Q: The target is a DUF2589 domain-containing protein: MPVLDPIKAALTDHLQTLIKKMTIGSGNTQASSRDGGSGNPLFSKSVEIQRVDERTLSMTALFDSQLTTEQSISEVVLHGDNPLDTPAFRATFMPITKNTSNEVRVDILMEVR

The starting nanobody, numbered sequentially like the target, is: QVQLVESGGGLVQAGGSLRLSCAASGFTFSKHEMAWYRQAPGKQRELVAAIDSNGAPDYADFVKGRFTISRGNAKNTVYLQMNSLSVEDTAVYYCATVIKVRPDEYQFYWGQGTQVTVSS

The predicted pose of the binder on its target:
């Protein structure tokens, strides 16, 4: 059952007010189950949010911190102002290496359908 | 430097109780939210409970009133009282906090973990 356009805009407005921070982390990317598991969160910072249209948000953060050790980044979550808040969105991906020589930019395009 | 050291894990029969402790140092403990996470073999680490600087707790749904998080600010220690344990609670339990390391960046800090094993 499709969500009507005025409701999609309202849901998009609400998401924009709830999402404040992005957290990246490392985790086990085993091919088995990923249900309900938490990763190993490492860094959190404010997300820059831009409204692309009535139902679409573009969310970006740049992680340029200087790490003393190389880290494998394989997950991202979006959440409220407290990094310990329950995530509103969580995704895992193939690991990306973060070290003192590079920066990691995460761009998420979120569309209410 | 931030250090979190868990203790109190061990082997316990189903239905039993354990009390975990986490000694914290290297930051202003009383001003930071503290949390307990757990990780069972083959599973992702998951939040168990958190307690803010004012002592207000928050629990994962699976806790179902069986666990109580508390803090002793005078001792820089956070506790997890675990009652009515079942084999599904078998995991390594980690203490964690999040500290602002730059104007717009927070870093997670973790203890080494303490093993909790619940036998049937």
């Amino acid at each position: 059952m499709p969500v009507l356009d005025p409701i999609k805009a309202a849901l998009t407005d609400h998401l924009q007010t709830l999402i404040k921070k992005m957290t990246i982390g490392s985790g086990n990317t085993q091919a088995s189950s990923r249900d309900g598991g938490s990763g190993n969160p490492l860094f959190s910072k404010s997300v820059e949010i831009q409204r692309v249209d009535e139902r679409t948000l573009s969310m970006t953060a740049l992680f340029d911190s200087q790490l003393t050790t190389e880290q494998s980044i394989s997950e991202v979550v979006l959440h409220g102002d407290n990094p310990l808040d329950t995530p509103a969105f969580r995704a895992t991906f193939m690991p990306i290496t973060k070290n003192t020589s590079n920066e990691v930019r995460v761009d998420i395009l979120m569309e209410v359908r | 430097q931030v250090q979190l050291v868990e203790s109190g894990g061990g082997l316990v029969q189903a239905g039993g109780s354990l009390r975990l402790s986490c000694a914290a140092s290297g930051f202003t403990f009383s001003k930071h939210e503290m949390a307990w996470y757990r990780q069972a073999p083959g599973k992702q680490r998951e939040l168990v409970a958190a307690i803010d600087s004012n002592g207000a707790p928050d629990y994962a749904d699976f806790v179902k009133g069986r666990f109580t998080i508390s803090r002793g600010n005078a001792k820089n220690t956070v506790y997890l009282q675990m009652n009515s344990l079942s084999v599904e609670d078998t995991a390594v339990y980690y203490c964690a906090t999040v500290i602002k390391v730059r104007p717009d960046e927070y870093q997670f800090y973790w203890g080494q973990g303490t093993q909790v094993t619940v036998s049937s």

A: All structures and outcomes here are computed predictions, with no experimental check.

Q: Does Val98Ala with Phe108Arg hurt the nanobody's binding?

A: Yes, predicted binding suffers badly, so the starting design remains the parent. In its CDR3, Val98 rests on target Pro83 and Leu84, while Phe108 sits among target Thr23, Pro41, Leu42 and Pro83 and pairs its backbone with Leu42. The mutant cannot be placed reliably. Shrinking one side chain and charging another probably suits this largely nonpolar patch poorly.

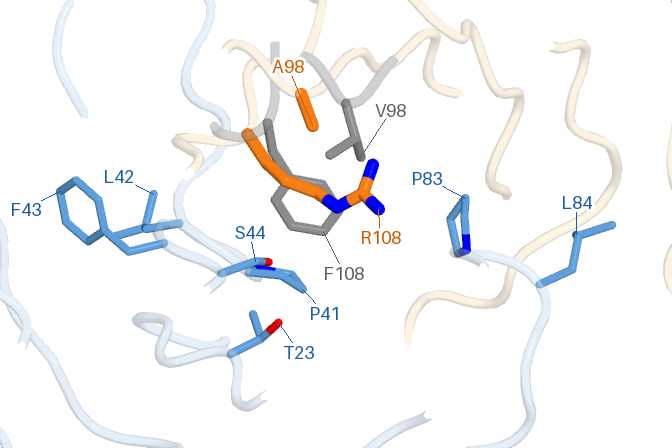
Phe108Arg and Val98Ala near target Thr23, Pro41, Leu42, Pro83 and Leu84, with old side chains gray, new ones orange and target residues blue. These views use one predicted model apiece and draw its polar contacts as dashes; some don't hold up in repeat predictions, and the text doesn't count them.

Q: Up, down or flat: binding after Ala35Val with Asp104Ala?

A: Far down in the prediction, and the parent stays. Ala35 in CDR1 touches target Leu84, and Asp104 in CDR3 hydrogen-bonds to target Ser46. No dependable complex emerges for the mutant. Crowding by valine or loss of the aspartate's bonding could be responsible.

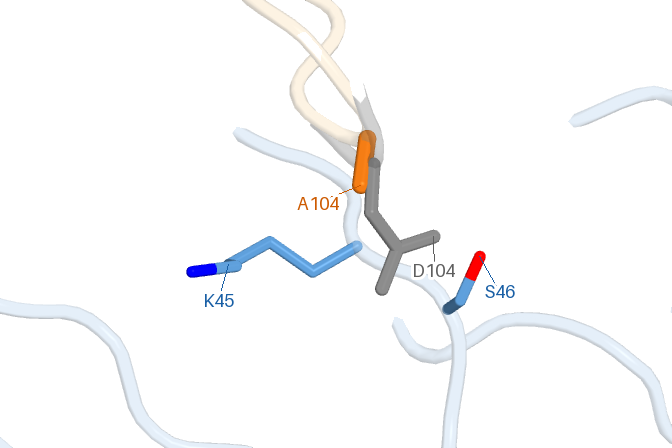
Asp104Ala beside target Lys45 and Ser46.

Q: Is Asp104Glu with Glu105Tyr likely to be harmful?

A: No, it is predicted to be neutral, and is not kept. The longer Glu104 loses the hydrogen bonding to target Ser46 and only grazes that strand. Glu105 bonds to target Ser65 but lies near the like-charged Asp64; Tyr105 instead meets target Lys45, Phe63 and Leu67 and hydrogen-bonds to Asp64 and the Leu62 backbone. Gain and loss may cancel.

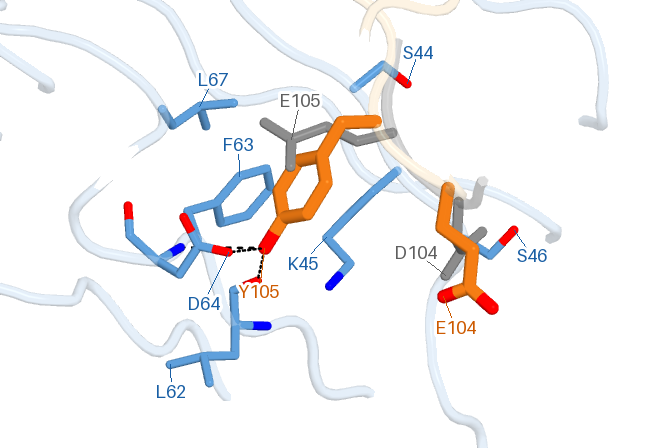
Glu105Tyr and Asp104Glu with target Lys45, Ser46, Phe63, Asp64 and Leu67.

Q: Briefly, what is the expected effect of Glu105Tyr with Gln107Lys?

A: It is expected to enhance binding, and this mutant becomes the parent. Tyr105 lies against target Phe43 and Phe63, replacing an acid close to target Asp64. Lys107, also in CDR3, touches Phe43 as the glutamine does. Aromatic contact and reduced repulsion plausibly help, though neither replacement can take sole credit.

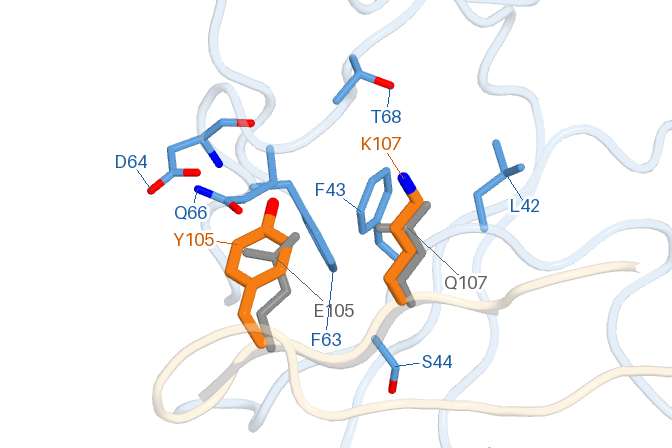
Glu105Tyr and Gln107Lys near target Phe43, Phe63 and Asp64.

Q: Can the mutant with Glu33Val and Tyr106Ile out-bind the parent?

A: No, the prediction is a tie, so the parent stands. In CDR1, Val33 keeps contact with target Leu84 but loses the hydrogen bond to Asn82. In CDR3, Ile106 preserves the tyrosine's contact with target Lys21 and backbone bond to Ser44, and reaches Pro83. The ring therefore seems dispensable.

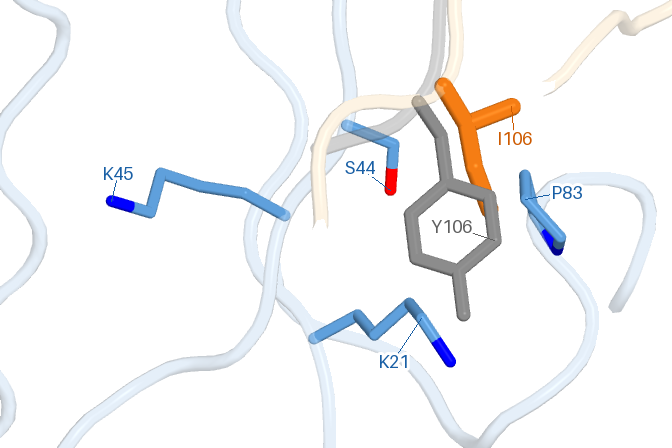
Tyr106Ile among target Lys21, Ser44 and Pro83.

Q: Does Lys107Leu with Phe108Arg hurt binding?

A: Yes, modelled binding falls sharply, and both are dropped. The parent's Lys107 and Phe108 both touch target Phe43, and the mutant has no trustworthy bound arrangement. Arg108 is common to this failure and the earlier one with Ala98, suggesting that its nonpolar surroundings reject a charge, although it is not tested alone.

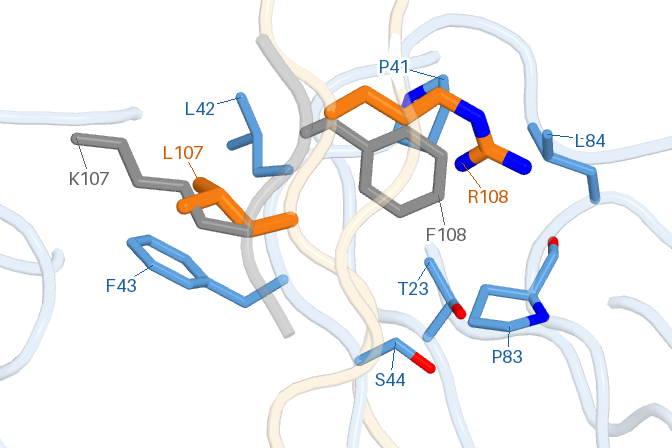
Phe108Arg and Lys107Leu laid onto the parent's pose, near target Pro41, Leu42, Phe43 and Pro83.

Q: Is binding up, down or flat after Tyr105Glu with Lys107Glu?

A: Down, as computed, so the parent is retained. Glu105 gives up target Phe43 and Phe63 and returns beside Asp64, while contacting Lys45 and Ser65. Glu107 still touches target Phe43. Lost aromatic contact and renewed repulsion may contribute, as may the charge reversal at 107.

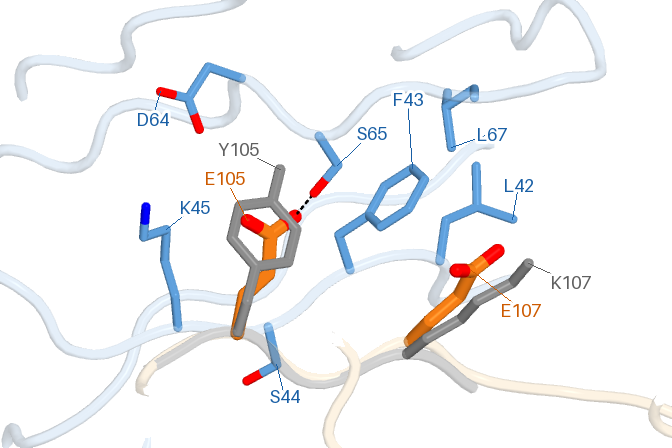
Tyr105Glu and Lys107Glu with target Phe43, Lys45, Asp64 and Ser65.

Q: Is Tyr105Asp likely to harm binding?

A: No, the predicted effect is neutral, and Tyr105 stays. Aspartate loses the target's phenylalanines but forms a salt bridge with its Lys45 and touches its Leu67. That pairing may compensate, so this position apparently neither demands a ring nor excludes every acid.

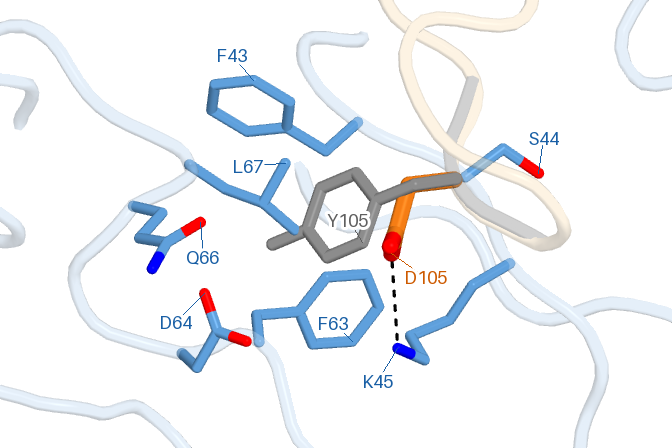
Tyr105Asp near target Phe43, Lys45, Phe63 and Leu67.

Q: In short, what should Glu33Ala do to binding?

A: It is expected to have essentially no effect, and is not carried forward. Glutamate hydrogen-bonds to target Asn82 and leans on Leu84, whereas alanine only brushes them. Those contacts seem to add little, perhaps because water competes for the polar groups.

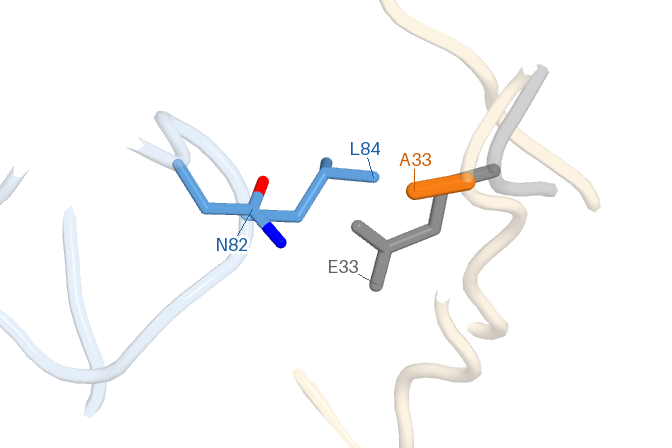
Glu33Ala beside target Asn82 and Leu84.

Q: Can the Tyr106Gln mutant out-bind the parent?

A: No, they are predicted to tie, leaving the parent unchanged. Glutamine hydrogen-bonds to target Lys21, where tyrosine simply rests against it, and also touches Pro83. The backbone bond to target Ser44 persists, which may explain the tolerance for different side chains here.

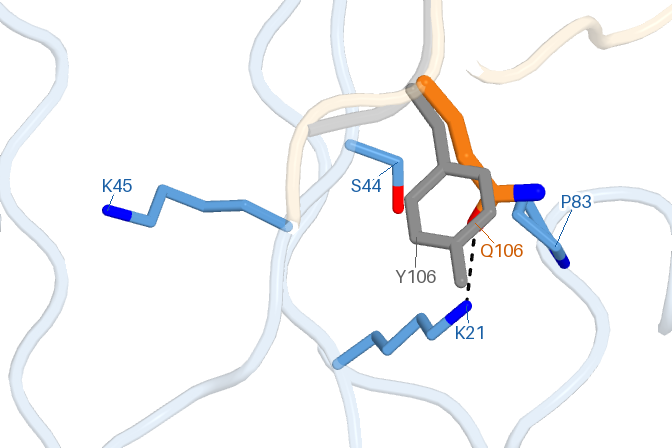
Tyr106Gln with target Lys21, Ser44 and Pro83.

Q: Does Glu33Gly with Tyr105Arg hurt binding?

A: Yes, severely in the prediction, and neither is kept. The parent's Glu33 meets target Asn82 and Leu84, and its Tyr105 meets Phe43 and Phe63, but the mutant's placement is too uncertain to read. Arginine might be repelled by target Lys45, or glycine might loosen CDR1 in a way that alanine and valine do not.

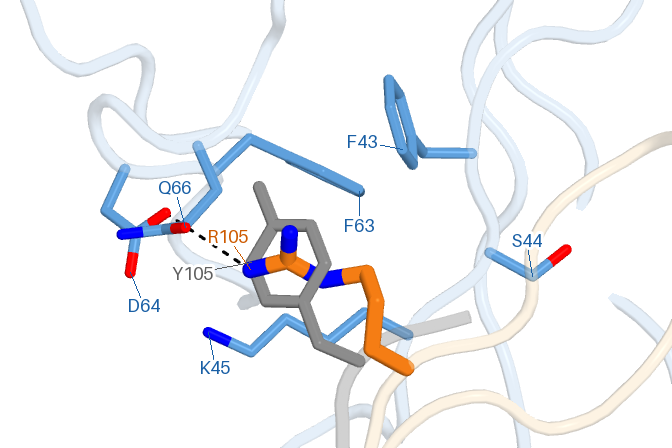
Tyr105Arg near target Phe43, Lys45, Phe63 and Asp64.

Q: Up, down or flat after Asp104Tyr with Tyr105Ser?

A: Predicted binding is far down, so the parent holds. The pair removes the side chains that engage target Ser46, Phe43 and Phe63, and no convincing complex results. Tyrosine may fit poorly at 104, or serine may offer too little at 105; the effects cannot be separated.

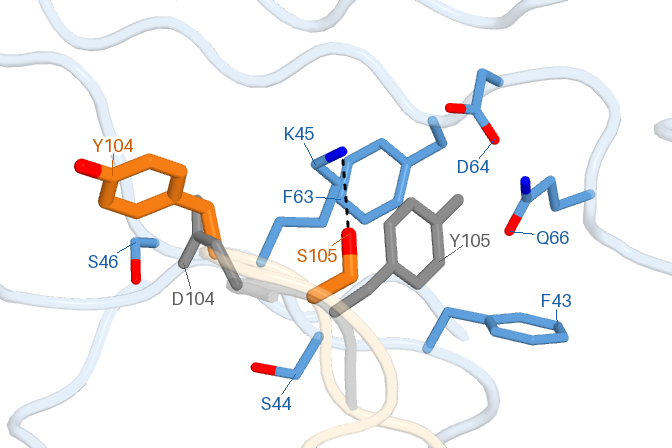
Tyr105Ser and Asp104Tyr with target Phe43, Lys45, Ser46 and Phe63.

Q: Is Ala50Trp with Tyr106Glu likely to be harmful?

A: No, it is predicted to be beneficial, and becomes the parent. Ala50 in CDR2 has no lasting target contact, whereas the large tryptophan reaches target Asn82 and Pro83. Glu106 keeps the backbone bond to target Ser44 and adds a salt bridge with Lys21. The binder's framework also engages, Tyr37 with target Pro41 and Leu47 with target Pro83 and Leu84, as its Glu33 and Ala35 lose their hold. Added surface and charge pairing may both contribute.

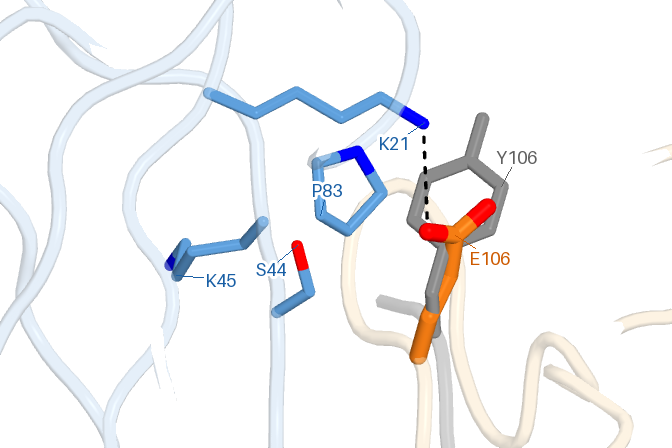
Tyr106Glu beside target Lys21, Ser44 and Pro83.

Q: What effect is expected from His32Tyr with Glu33Pro?

A: Essentially none is expected, and the parent remains. Binder position 32 makes no consistent target contact with either side chain, and proline removes only Glu33's faint touch on target Asn82. This part of CDR1 now appears peripheral.

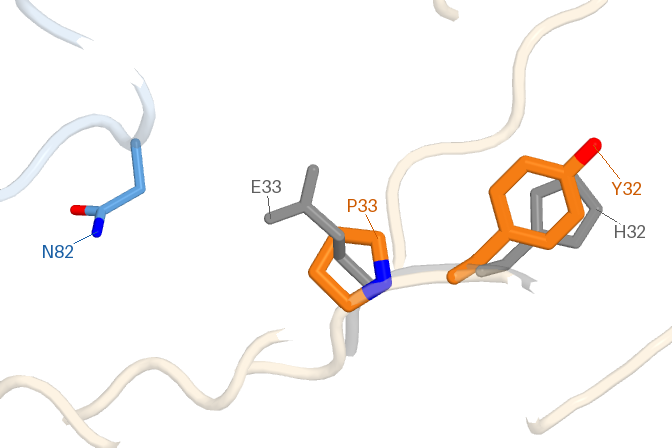
Glu33Pro and His32Tyr with target Asn82.

Q: Can the Val101Ile mutant bind better than the parent?

A: No, computed binding is level, so Val101 stays. This CDR3 valine has no regular partner on the target, and the slightly larger isoleucine merely skims target Phe43, probably too lightly to matter.

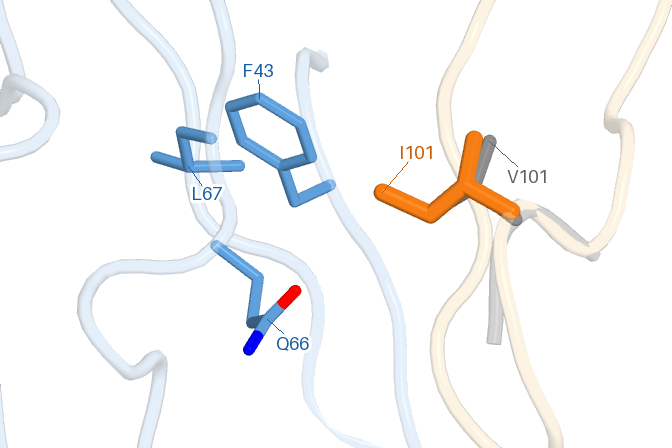
Val101Ile near target Phe43, Gln66 and Leu67.

Q: Does Pro103Gly hurt binding?

A: No, it is predicted to help, and the mutant becomes the parent. Neither residue holds a target contact, so direct interactions do not explain the gain. Next door in CDR3, Asp104 trades its hydrogen bonding to target Ser46 for a salt bridge with Lys45, and Tyr105 settles against target Asp64. Swapping rigid proline for flexible glycine may let the loop reposition them.

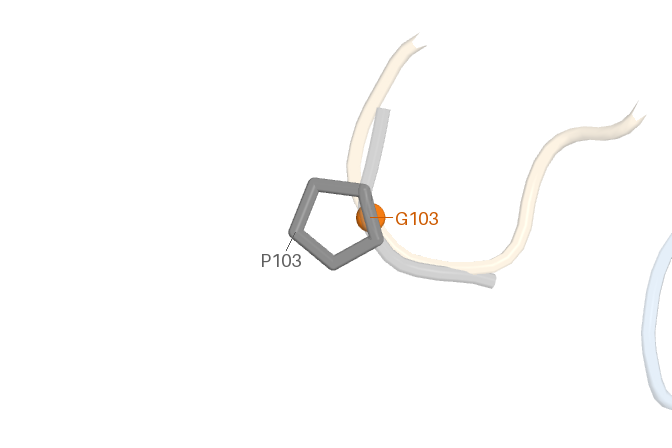
Pro103Gly, with no target residue close enough to be drawn.

Q: Which design is best overall?

A: The one carrying Ala50Trp, Pro103Gly, Glu105Tyr, Tyr106Glu and Gln107Lys. It is predicted to bind far better than the start, with a confidently modelled interface: QVQLVESGGGLVQAGGSLRLSCAASGFTFSKHEMAWYRQAPGKQRELVAWIDSNGAPDYADFVKGRFTISRGNAKNTVYLQMNSLSVEDTAVYYCATVIKVRGDYEKFYWGQGTQVTVSS

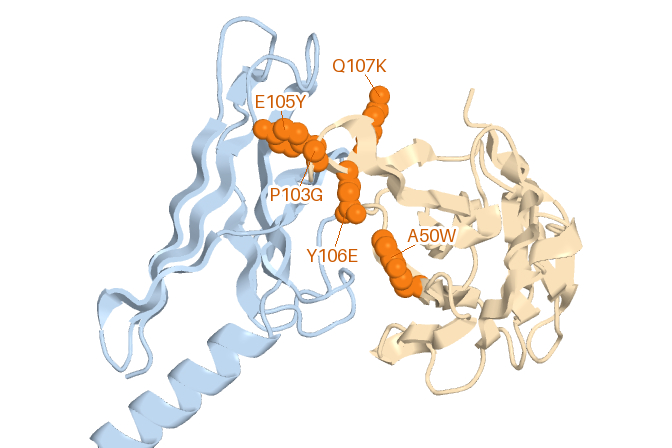
The final complex, with the target pale blue, the binder pale orange and side chains that differ from the start as orange spheres.

Q: What does this target want from a binder?

A: The predictions favor a CDR3 that pairs with the target's strand, through backbone bonds from binder 106 to Ser44 and binder 108 to Leu42. They favor phenylalanine at 108, against target Thr23 and Pro41 through Phe43, and tyrosine at 105, near target Phe63 and Asp64, though aspartate ties there in an earlier parent. Complementary charges surround these: binder Arg102 with target Asp64, binder Asp104 with target Lys45, and binder Glu106 with target Lys21. Binder Lys107 covers target Phe43, and glycine is preferred to proline at 103.

The target's Asn82 to Leu84 loop is met by the binder's bulky Trp50, nonpolar Leu47 and hydrogen-bonding Asp58, while framework Tyr37 and Trp110 contact target Pro41. The replacements tried at binder 32, 33 and 101 bring no predicted gain.

The predictions disfavor arginine at 108 most consistently. They also argue against Ala35Val with Asp104Ala, Glu33Gly with Tyr105Arg, Asp104Tyr with Tyr105Ser and, less strongly, glutamates at both 105 and 107. Each of these warnings rests on paired replacements, so no single residue is established as the cause.